Researcher: The target is a Calx-beta domain-containing protein from a marine sediment metagenome, possibly just one domain of it: MSQTSTEGREVRDVASVPMGLKVAKYTINGGKTRNGDNLFLSDTTVILDGPPLIAGDLILNVVTDCEEVFGDADSGDNTTLNIRFNDGSTQTDIVAATSIGGAPYSTVSRVLSIQDFATAGDWLKLTLPTRVEVVVGNDQNIDDGLMHVYVFYVSPKG

The starting minibinder has 83 residues: SDPFLDSFNPIISKIFATLGEAEKLGVTKEEKGSFYKLFNAHFESLMIAYLDGDTSPETIEKLKKKLNAALKEAEKILKEFSQ

Where does it sit?

Modeller: Its helices 1 and 2 cover a largely hydrophobic strand surface, including target Leu21, Val23, Leu60 and Phe152, along with loop residues such as Met19 and Trp123. All structures and binding effects here come from computation, not measurement.

Researcher: Binder Lys29, in helix 2, grazes target Ala120. Which binds more tightly, the Lys29Asn variant or the reference, meaning the best design so far?

Modeller: Neither; they are predicted to be equivalent. Asn29 rests against Ala120, apparently adding little.

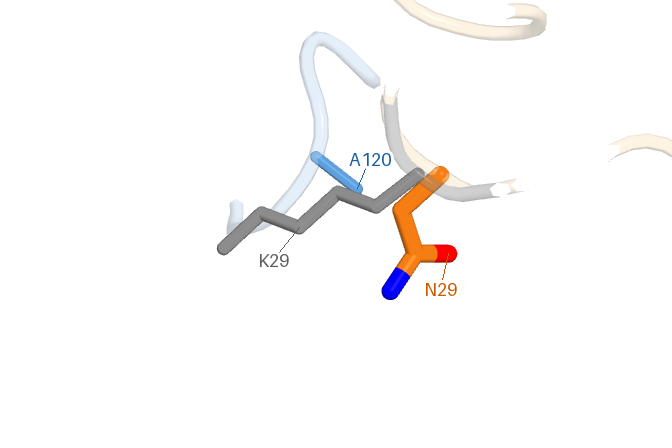
Lys29Asn is shown with the old side chain gray, the new one orange and target Ala120 blue. Each close-up shows one of several predicted models, with close polar atoms joined by dashes; the discussion ignores those that don't recur across predictions.

Researcher: In helix 2, Met47 touches target Asn61 and Phe152, and Leu51 touches target Val63, Arg110, Tyr150 and Phe152. Does Met47Glu+Leu51Lys make a better or worse binder?

Modeller: A far worse one, by prediction. Glu47 hydrogen-bonds to Asn61 and Lys51 pairs with target Asp65, but Lys51 also approaches the positive Arg110, whose salt bridge with binder Asp52 disappears. Repulsion and charge on a hydrophobic patch probably outweigh the new bonds, though neither substitution is isolated.

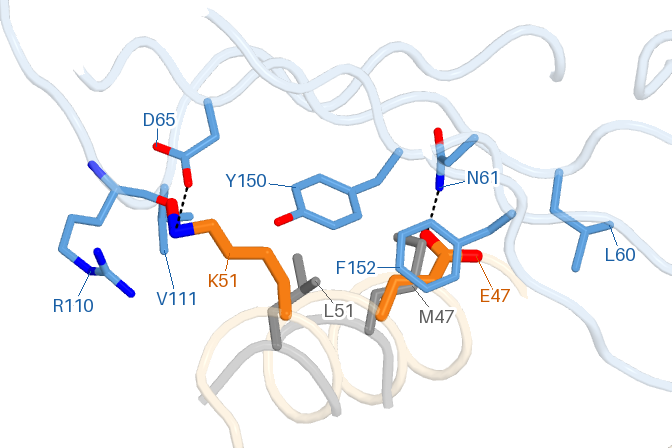
Met47Glu+Leu51Lys is shown with target Asn61, Asp65, Arg110 and Phe152.

Researcher: Ile12, in helix 1, lies against target Val154. Say we introduce Ile12Trp: gain, loss or no real change?

Modeller: A predicted loss. Trp12 reaches target Leu21 and Leu60 instead, binder Phe43 changes partners, and binder Ser13 loses its hydrogen bond. The bulky ring may disturb its neighbours' fit.

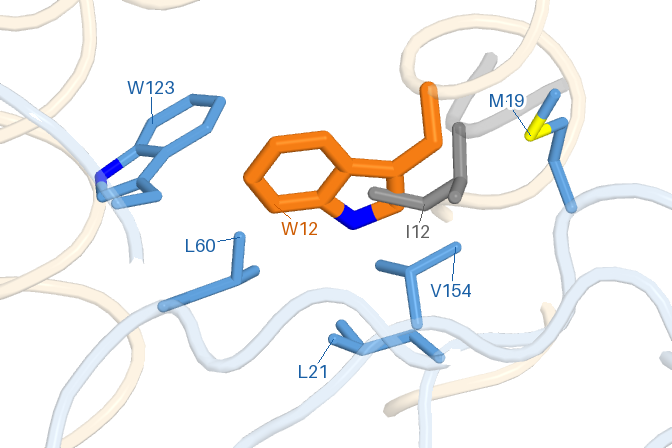
Ile12Trp is shown with target Leu21, Leu60 and Val154.

Researcher: Tyr50, in helix 2, contacts target Val23 and Phe152. Which binds more tightly, Tyr50Ile or the reference?

Modeller: The reference does, as modelled. Ile50 only brushes those residues, and binder Leu5 loses Val23. Isoleucine probably lacks the ring's reach.

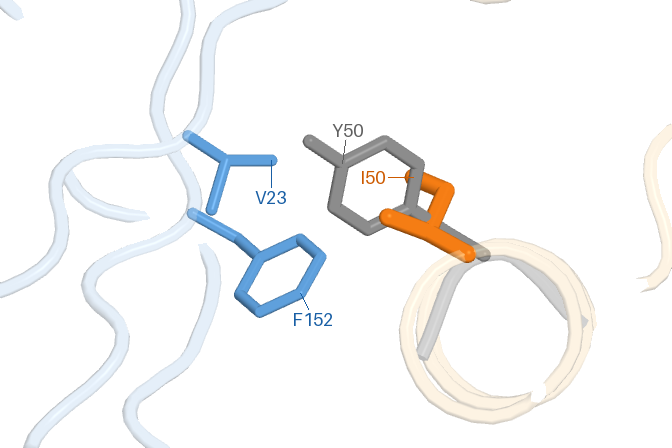
Tyr50Ile is shown with target Val23 and Phe152.

Researcher: Glu44, in helix 2, just reaches target Asn61. Is Glu44Asp better or worse?

Modeller: Neither; predicted binding stays comparable. Asp44 hydrogen-bonds to Asn61 while binder Ser13 loses its bond, possibly an even trade.

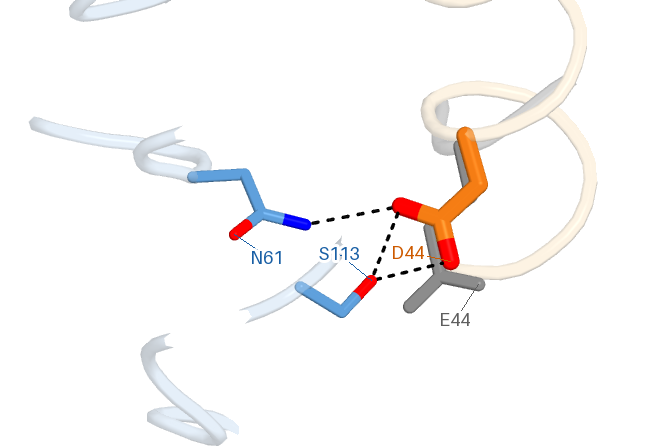
Glu44Asp is shown with target Asn61 and Ser113.

Researcher: Leu5, in helix 1, touches target Leu21, Lys22 and Val23; Ile48, in helix 2, has no stable partner. Gain or loss with Leu5Ile+Ile48Val?

Modeller: No real change is predicted. Ile5 keeps Leu21 and Val23, and Val48 skims target Arg110. Similar hydrophobic side chains seem to suffice.

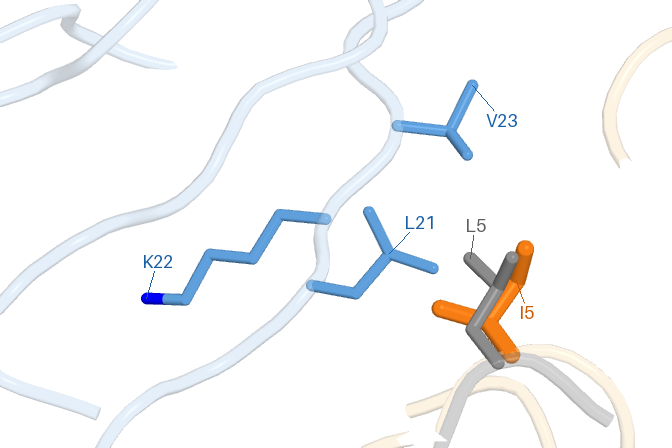
Leu5Ile is shown with target Leu21, Lys22 and Val23.

Researcher: Binder Met47 meets target Asn61 and Phe152. Which holds more tightly, Met47Phe or the reference?

Modeller: Neither, by prediction. Phe47 keeps both and adds target Leu21 and Leu60. The position seems to accept a larger hydrophobic group without rewarding it.

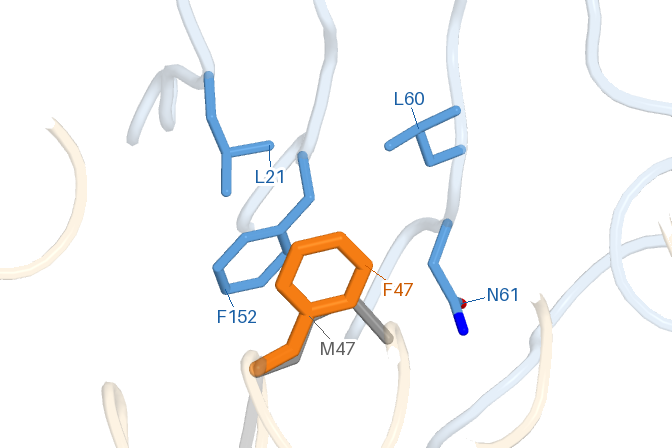
Met47Phe is shown with target Leu21, Leu60, Asn61 and Phe152.

Researcher: Phe16, in helix 1, nestles among target Met19, Leu58, Trp123 and Val154. Does Phe16Ile improve or weaken the binder?

Modeller: Computed binding stays comparable. Ile16 retains only Met19 and Val154, so the full ring appears dispensable.

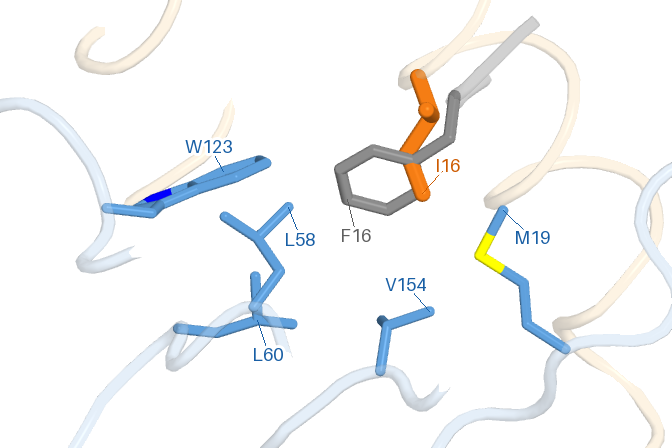
Phe16Ile is shown with target Met19, Leu58, Trp123 and Val154.

Researcher: Ser13, in helix 1, hydrogen-bonds to the backbone of target Met19. Suppose we make Ser13Ile: gain or loss?

Modeller: No real change is expected. Ile13 leans on Met19, perhaps replacing the bond with hydrophobic contact.

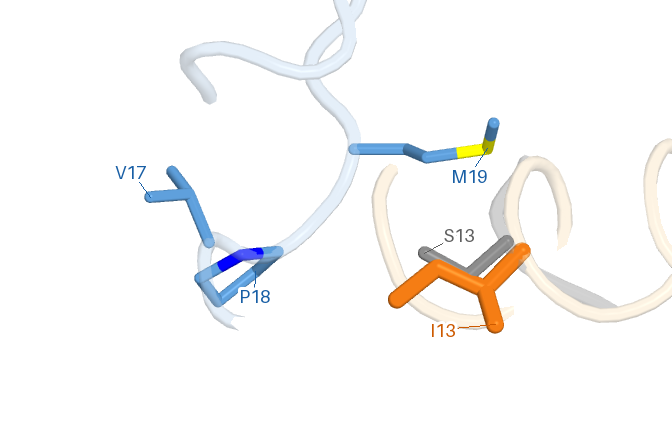
Ser13Ile is shown with target Val17, Pro18 and Met19.

Researcher: His42, in helix 2, makes no lasting target contact. Which binds more tightly, His42Trp or the reference?

Modeller: The His42Trp variant is predicted to, and it becomes the reference. Trp42 reaches target Leu21 and the binder shifts. Binder Phe8 now meets Leu21 too, and binder Lys29 forms a salt bridge with target Asp122, although some helix 2 contacts go. Better burial of Leu21 is a plausible cause.

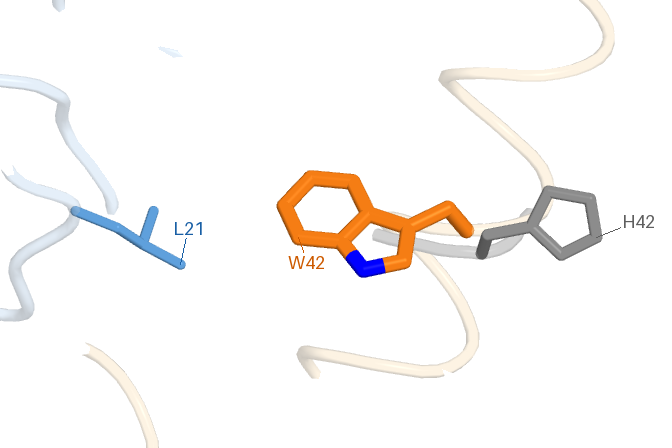
His42Trp is shown with target Leu21.

Researcher: Ala17, in helix 1, grazes target Val14 and Ser16. Is Ala17Ser a better or worse binder?

Modeller: Neither, as modelled. Ser17 has no consistent partner, suggesting those light contacts matter little.

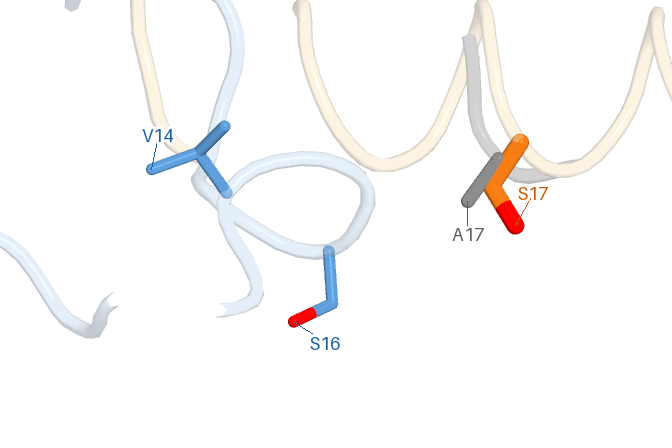
Ala17Ser is shown with target Val14 and Ser16.

Researcher: Binder Lys29 now pairs with target Asp122, while binder Glu44 has no stable contact. Gain or loss with Lys29Asn+Glu44Lys?

Modeller: No real change in predicted binding. Asn29 touches target Ala120 and Gly121 and hydrogen-bonds to the Ala120 backbone, perhaps offsetting the lost salt bridge. Lys44 stays unengaged.

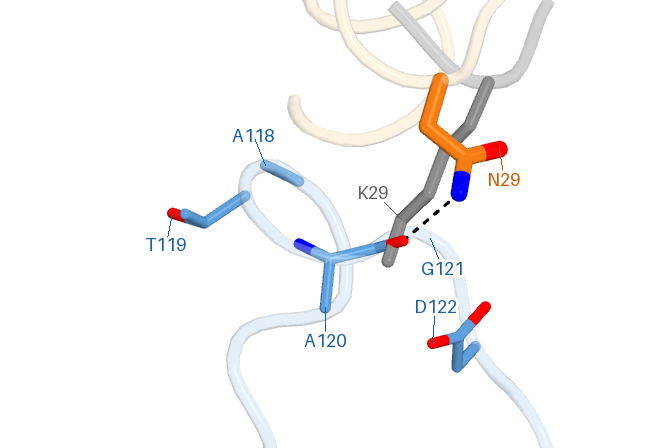
Lys29Asn is shown with target Ala120, Gly121 and Asp122.

Researcher: Phe43, in helix 2, contacts target Leu60, Asn61 and Phe152, and Lys29 still has its salt bridge. Which binds more tightly, Lys29Asn+Phe43Leu or the reference?

Modeller: The variant, by prediction, so both substitutions enter the reference. The binder repositions: Leu43 keeps only Leu60, Asn29 merely skims the target loop, and binder Met47 regains Asn61. Since Lys29Asn looks neutral elsewhere, the smaller leucine may let the helix settle, but no variant isolates it.

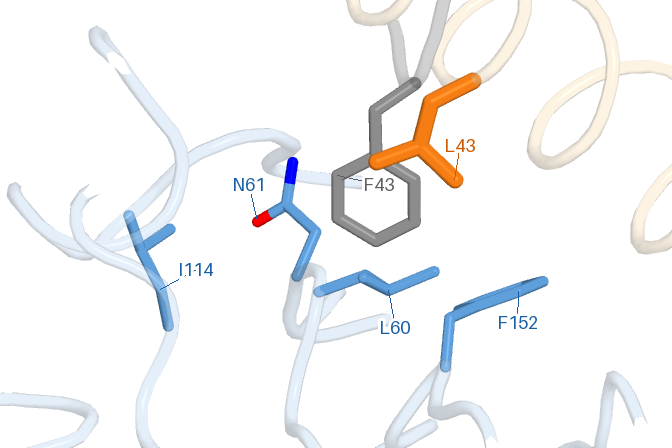
Phe43Leu is shown with target Leu60, Asn61 and Phe152.

Researcher: Binder Leu5 covers target Leu21, Lys22 and Val23, and binder Tyr50 covers target Val23 and Phe152. Is Leu5Lys+Tyr50His better or worse?

Modeller: A worse binder, as computed. His50 keeps its partners and adds target Tyr150, but Lys5 hardly reaches Leu21, which binder Phe8 also loses. Reduced hydrophobic cover may be responsible, though either substitution could contribute.

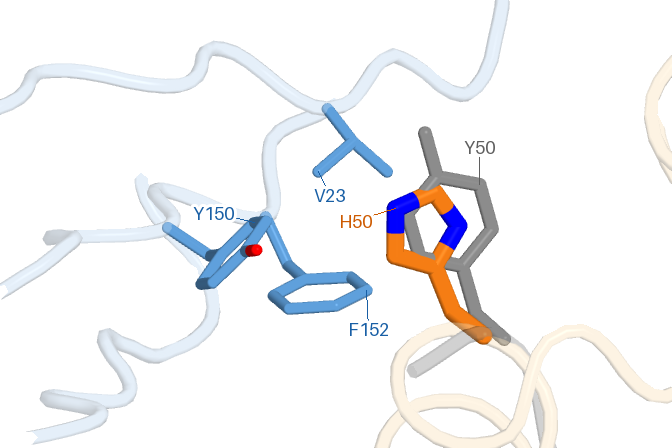
Tyr50His is shown with target Val23, Tyr150 and Phe152.

Researcher: Glu23, in helix 1, has no regular target partner. Say we introduce Glu23Asn: gain or loss?

Modeller: No real change is predicted, probably because Asn23 finds no partner either.

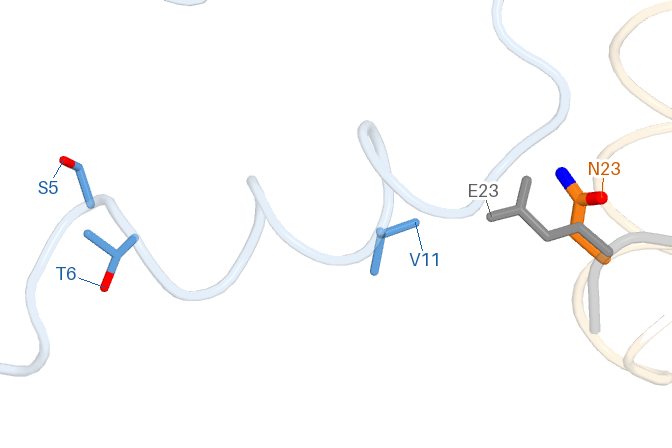
Glu23Asn is shown with target Ser5, Thr6 and Val11.

Researcher: Binder Phe16 still meets target Met19, Leu58, Trp123 and Val154, and binder Ala17 brushes target Ala15. Which binds more tightly, Phe16Leu+Ala17Lys or the reference?

Modeller: Neither; the predictions look equivalent. Leu16 keeps Met19 and Trp123, and Lys17 is unengaged. Binder Ile12 picks up Val154, perhaps compensating for contacts lost by binder Ser13 and Leu46.

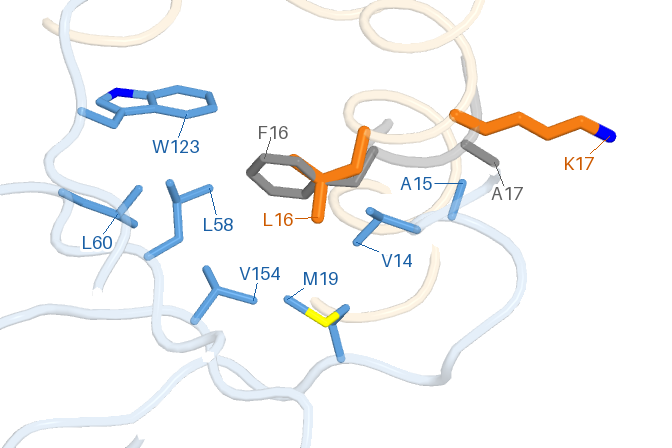
Phe16Leu+Ala17Lys is shown with target Ala15, Met19, Trp123 and Val154.

Researcher: Which design is best overall?

Modeller: Lys29Asn+His42Trp+Phe43Leu, predicted to bind far better than the start, with a confidently modelled interface: SDPFLDSFNPIISKIFATLGEAEKLGVTNEEKGSFYKLFNAWLESLMIAYLDGDTSPETIEKLKKKLNAALKEAEKILKEFSQ

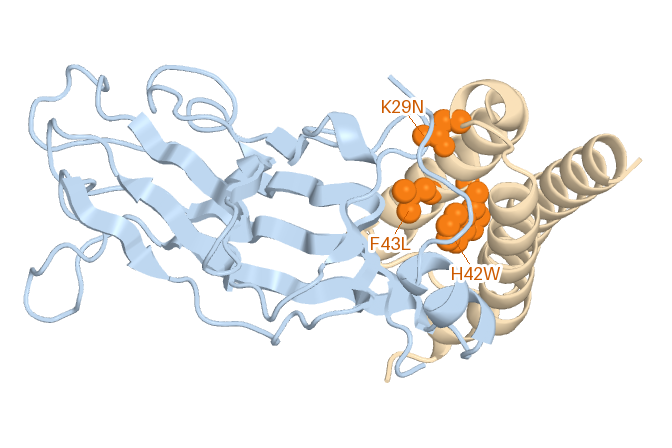
The final complex shows the target pale blue, the binder pale orange and the substituted side chains as orange spheres.

Researcher: What does this target want from a binder?

Modeller: The predictions favor hydrophobic cover of target Leu21, supplied by binder Leu5, Phe8, Leu46 and the large Trp42. Along helix 2 they favor Leu43, at least alongside Asn29, against target Leu60, and an aromatic at 50 over target Val23 and Phe152. Binder position 47 suits methionine or phenylalanine, with leucine at 51 and Asp52 pairing with target Arg110. Binder position 16, facing target Met19, accepts phenylalanine, leucine or isoleucine, while 17, 23 and 44 tolerate polar substitutions.

They disfavor tryptophan at binder position 12, isoleucine at 50, charges at 47 and 51 together, and lysine at 5 combined with histidine at 50. Extra contacts alone do not ensure a predicted gain; a hydrophobic surface that fits the target's strands seems to matter more.